The target was uL22, a protein of the large ribosomal subunit, from the Patescibacteria group. Its site was a largely helical surface with adjoining loops and a short stretch of strand, mixing basic side chains with hydrophobic patches.

Target sequence: MSNGAKAILKNYRQSPRKVRLVADAIRGKSVSRAEILLTHMDKLAAKQVKKLLAAAVANAKQGGLEKENLLIKNIAVDKGFVFKKSMPRARGRATPIRKRTSHITLELRSSGSNNEVRSKK

Starting antibody Fv: VH: QVQLQQSGPEVVKPGASVKMSCKASGYTFTSYLMHWVRQKPGQGLDWIGYISPKDGTTDYDEKFKGKATLTSDTSTSTAYMELSSLRSEDTAVYYCAREEIREFQIIGFAYWGQGTLVTVSS VL: DIVMTQSPDSLAVSLGERVTMNCKSSQSLVSYYSKNNYLAWYQQKPGQSPKLLIYWASTRESGVPDRFSGSGSGTDFTLTISSVQAEDVAVYYCQQDLSDITFGGGTKLEIK

All structures and binding effects described here were computed, not observed. Binder residues carry HC or LC, for heavy or light chain, and are numbered sequentially along each; unlabelled residues are the target's. At the outset, the HC loops lay over R33, I36, L37 and H40 and reached K43, while the LC loops met D24, R27 and K29.

The first round made the swap HC L33A, shortening a CDR-H1 leucine that packed against R33 and I36. Predicted affinity rose, and the swap was kept. The alanine retained I36, and the pose shifted: HC Y50 traded its hydrogen bond to S30 for one to the R33 backbone and joined HC S52 against I36. Like-charge pairings of HC K54 with K50 and HC D55 with E35 also disappeared. The leucine's shape had probably hindered this more comfortable seating.

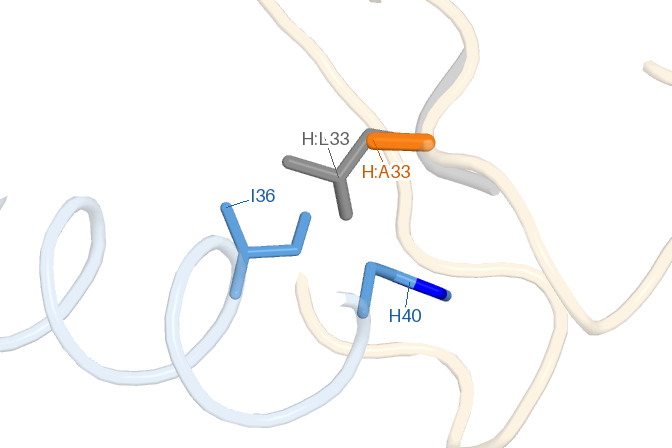
HC L33A near I36 and H40, with the old binder laid onto the new pose, the old side chain gray, the new one orange and target residues blue. Dashes in these pictures mark polar contacts in a single prediction; the description keeps to bonds found in a majority of the models.

Next came HC D55S + LC Q27N. The CDR-H2 aspartate only grazed K50, and the CDR-L1 glutamine had no steady partner. Predicted affinity was essentially unchanged, so neither swap was retained. Neither new residue made a lasting contact, suggesting that both positions were peripheral.

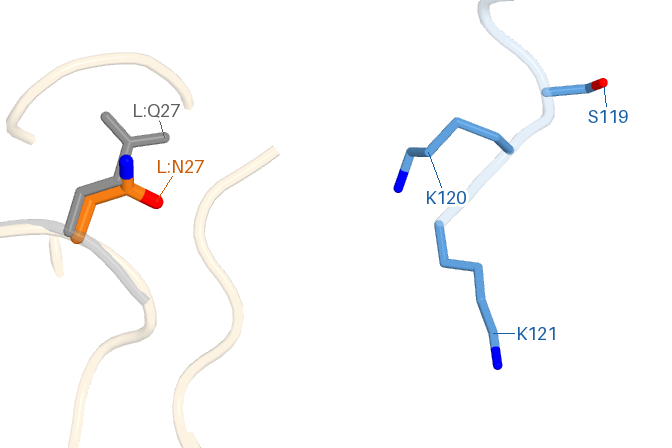
LC Q27N, shown with target S119, K120 and K121.

Round three combined HC S31R + LC Q27K + LC Y33V + LC Y38F. HC S31 made a backbone hydrogen bond to H40, LC Q27 was free, and LC Y38 rested on A25. LC Y33 packed against R20, D24, R27 and V77, hydrogen-bonding through its backbone to D24 and also to the V77 backbone. The modelled interaction became much weaker than in the best design so far. The arginine gained a salt bridge to D42, but the valine lost R27 and V77, and the phenylalanine only brushed A25. Losing the reach of LC Y33 was a plausible cause, though it was not isolated.

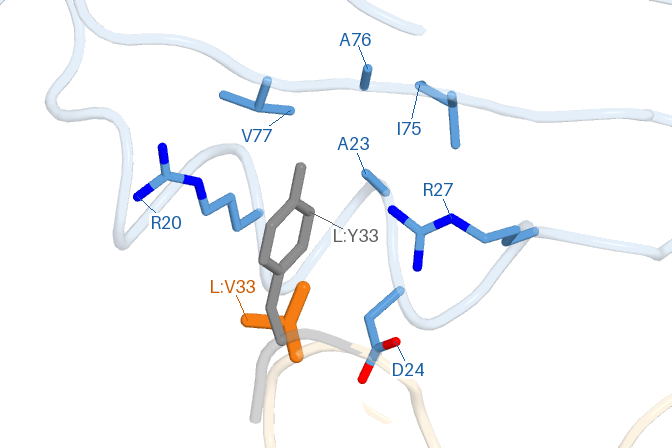
LC Y33V among target R20, A23, D24, R27 and I75 to V77.

HC F104K then replaced a CDR-H3 ring lying against L21, V22, M41 and K43. Predicted affinity fell sharply, and the variant could not be placed reliably on the target. Lysine presumably failed to cover the hydrophobic patch while bringing positive charge close to K43.

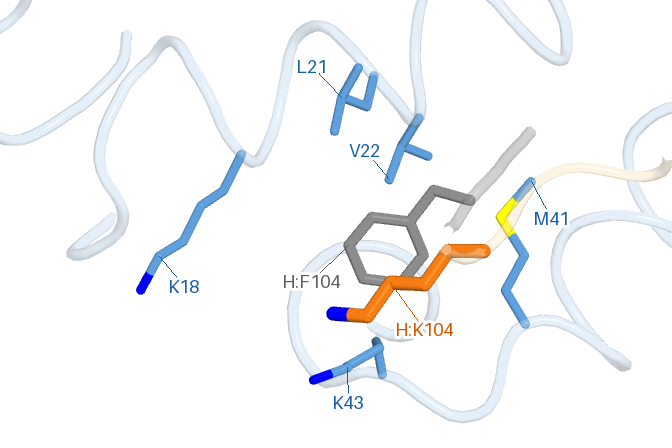
HC F104K laid onto the earlier pose, beside K18, L21, V22, M41 and K43.

In HC K54S + LC S99D, the lysine had packed on T39 and the CDR-L3 serine had skimmed K29. The modelled interaction got far weaker. The new serine hardly reached T39, and the aspartate lay loosely near G28, K29 and R118 without forming a salt bridge. Lost packing may have contributed, but these small changes did not explain so large a drop.

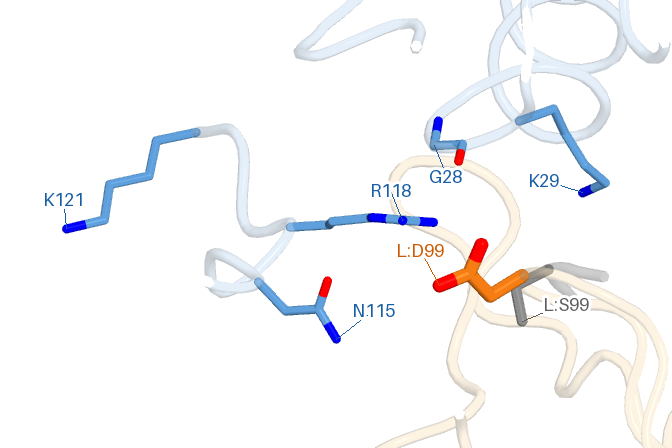
LC S99D with target G28, K29, N115, R118 and K121.

Round six removed acidic side chains with HC D59T + LC D97W. HC D59 sat against S32, while LC D97 formed a salt bridge with R33 and a backbone hydrogen bond to K29. Predicted affinity fell steeply, and no dependable pose emerged. Tryptophan could not replace the charge pairing with R33 and may have crowded it, although the HC swap could have shared the blame.

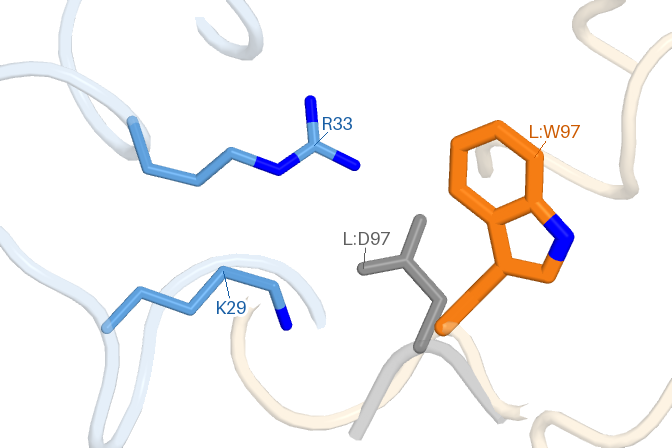
LC D97W laid onto the earlier pose, next to K29 and R33.

LC Q27N + LC Y33W paired the uncontacted glutamine with the tyrosine spanning R20, D24, R27 and V77. The result was a much weaker modelled interaction. Like valine, tryptophan kept R20 and D24 but lost R27 and V77. Since LC Q27N had seemed harmless in round two, the tryptophan was the likelier cause: aromatic bulk apparently could not substitute for tyrosine's shape and hydroxyl.

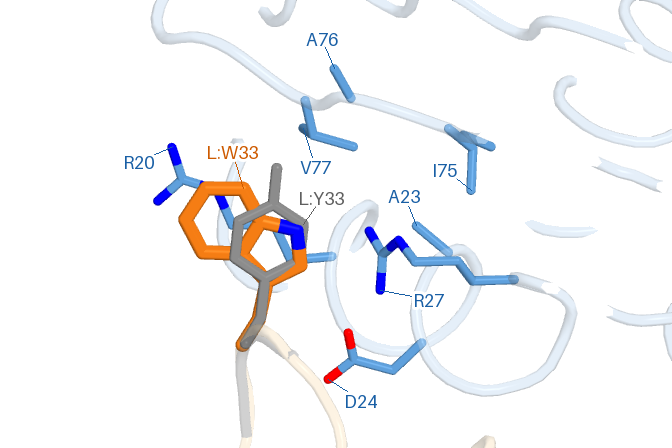
LC Y33W with target R20, A23, D24, R27 and I75 to V77.

The eighth round tried HC F104Y + LC L98N, at the ring on L21, V22, M41 and K43 and at a leucine whose backbone bonded to K29. Predicted affinity rose, and both swaps went forward. The tyrosine held L21, V22 and K43 and touched A45 in place of M41, while the asparagine preserved the backbone bond. A ring with a polar tip may have suited a hydrophobic patch with a charged rim, though the swaps were not tested separately.

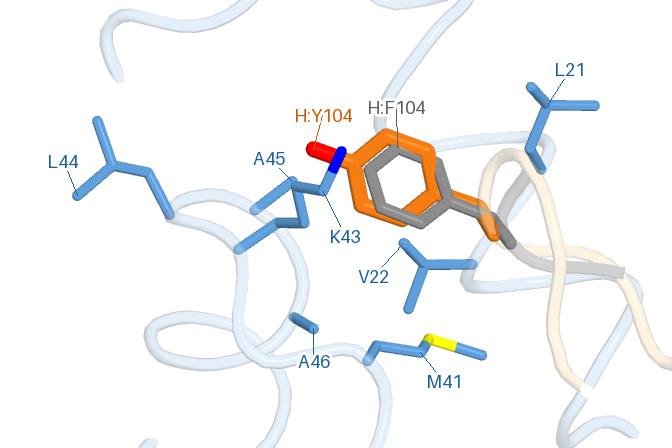
HC F104Y beside L21, V22, M41 and K43 to A46.

HC Y104D + LC S31R + LC D97E + LC I101T followed. These altered the ring on L21 and V22, a serine hydrogen-bonded to D24, the aspartate paired with R33, and an isoleucine just brushing R33. Against the best design so far, predicted affinity fell heavily, leaving no trustworthy pose. As with lysine, placing a charge at HC 104 probably sacrificed hydrophobic packing, but the other swaps could also have mattered.

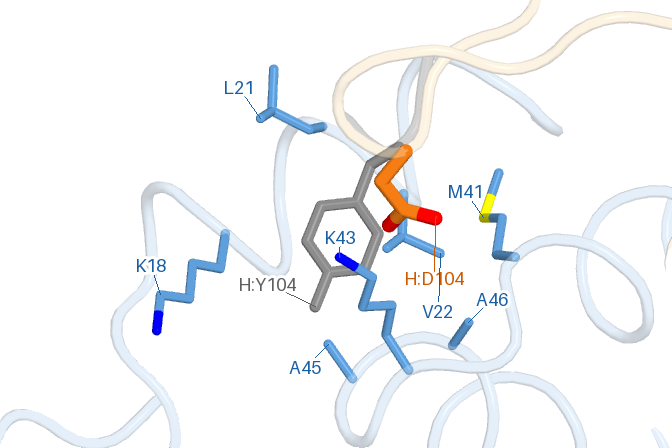
HC Y104D laid onto the earlier pose, with K18, L21, V22, M41, K43, A45 and A46.

Round ten brought HC A33I + LC S31M + LC S34T + LC N98L. The alanine was by then only in light contact with I36 and H40, both serines hydrogen-bonded to D24, and the asparagine's backbone held K29. The modelled interaction got stronger, and the whole set was adopted. Isoleucine packed on I36 and H40, although HC S52 and HC I101 lost their packing on H40. Methionine lay against D24 without the hydrogen bond, while threonine and the restored leucine kept their predecessors' bonds. Isoleucine, branched nearer the backbone, may have filled the space better than alanine or the original leucine, but its share of the gain was unresolved.

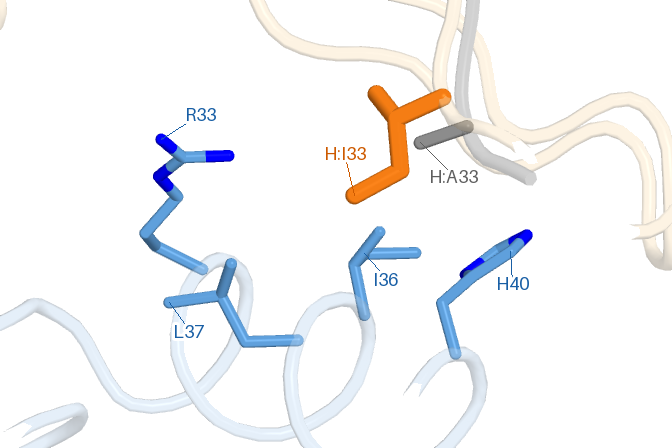
HC A33I facing R33, I36, L37 and H40.

HC Y50M + LC Y38A took away a tyrosine packed on R33 and I36 and another resting on A25. Predicted affinity rose, making this the best design so far. Methionine kept both partners, alanine made no steady contact, and HC D59 now hydrogen-bonded to S30 and packed on S32 and R33. The slimmer, flexible methionine may have let CDR-H2 settle closer, though either swap could have helped.

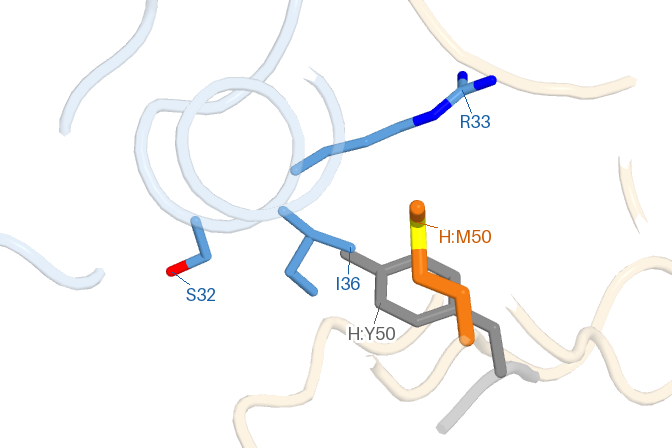
HC Y50M alongside S32, R33 and I36.

In round twelve, HC I33F + LC S99P changed the isoleucine now against I36, L37 and H40 and the serine hovering near G28, K29 and R33. The modelled interaction became far weaker. Phenylalanine kept the same partners and proline packed on G28, but LC L98 lost its backbone bond to K29, HC Q105 left L21, and HC I106 left A25. Proline may have distorted CDR-L3, or the larger ring may have displaced the HC.

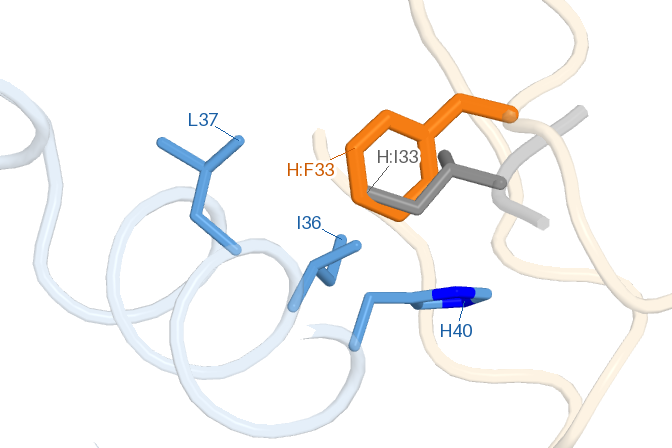
HC I33F with target I36, L37 and H40.

HC Y32L + HC M50Q addressed a tyrosine at the fringe of H40 and the methionine on R33 and I36. Predicted affinity held level, and the earlier design stayed. Leucine remained marginal. Glutamine kept the packing and added a hydrogen bond to R33, but HC D59 lost its bond to S30 and LC I101 slipped off R33, so gains and losses perhaps cancelled.

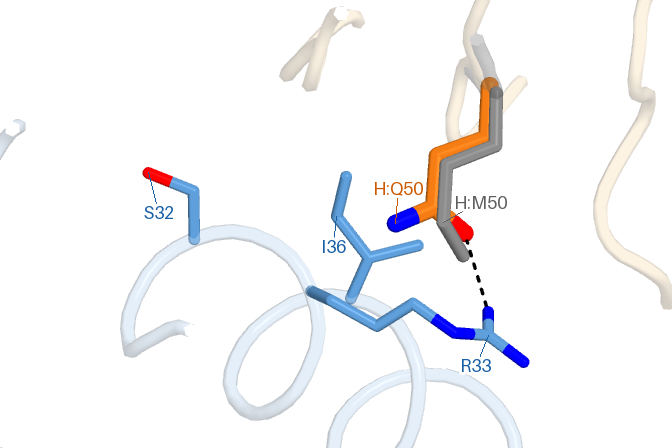
HC M50Q near S32, R33 and I36.

Round fourteen tested LC M31L + LC L98W + LC S99I + LC D100T. The methionine packed on D24, the leucine's backbone bonded to K29, and the serine and aspartate lay loosely near R33. The modelled interaction was about as strong as before, and the swaps were left behind. The D24 packing and K29 bond survived, isoleucine packed on G28, and threonine stayed peripheral. LC 98 probably tolerated such different side chains because it worked through its backbone.

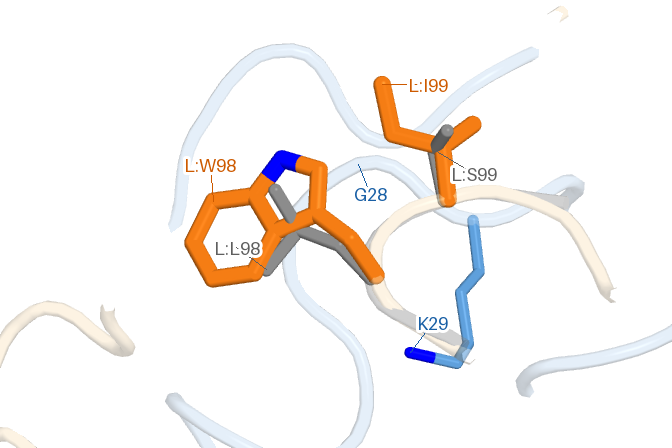
LC S99I + LC L98W beside G28 and K29.

The best design overall came from round eleven and differed from the start by HC L33I + HC Y50M + HC F104Y + LC S31M + LC S34T + LC Y38A. Its predicted affinity was far higher, and its interface was modelled with confidence.

Final Fv: VH: QVQLQQSGPEVVKPGASVKMSCKASGYTFTSYIMHWVRQKPGQGLDWIGMISPKDGTTDYDEKFKGKATLTSDTSTSTAYMELSSLRSEDTAVYYCAREEIREYQIIGFAYWGQGTLVTVSS VL: DIVMTQSPDSLAVSLGERVTMNCKSSQSLVMYYTKNNALAWYQQKPGQSPKLLIYWASTRESGVPDRFSGSGSGTDFTLTISSVQAEDVAVYYCQQDLSDITFGGGTKLEIK

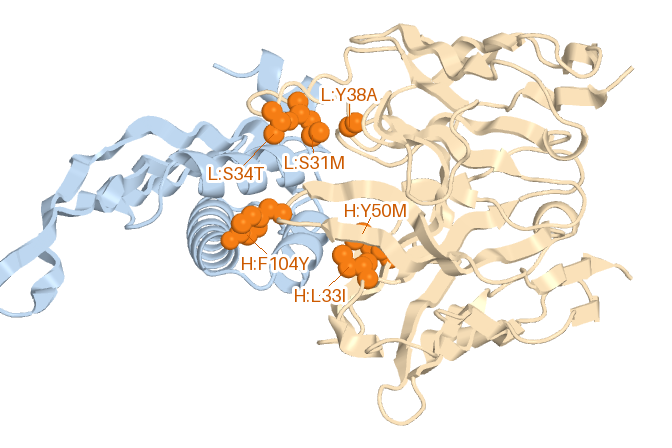
The final complex, with the target pale blue, the binder pale orange and side chains that differ from the start as orange spheres.

Taken together, the predictions favored an aromatic ring at HC 104 over L21, V22, M41 and K43, and tyrosine at LC 33 reaching from R20 and D24 to R27 and V77. The best designs paired R33 with acidic LC D97 and HC E99, and offered D24 a small hydroxyl side chain at LC 34. Around I36, they had isoleucine at HC 33 and flexible methionine at HC 50, where glutamine appeared comparable. At LC 98, the backbone bond to K29 seemed to matter more than the side chain.

The clearest things to avoid were a charge at HC 104 and replacing LC Y33 with valine or tryptophan. On evidence from combined swaps only, the predictions also disfavored altering LC D97, shortening HC K54, phenylalanine at HC 33, and proline or aspartate at LC 99.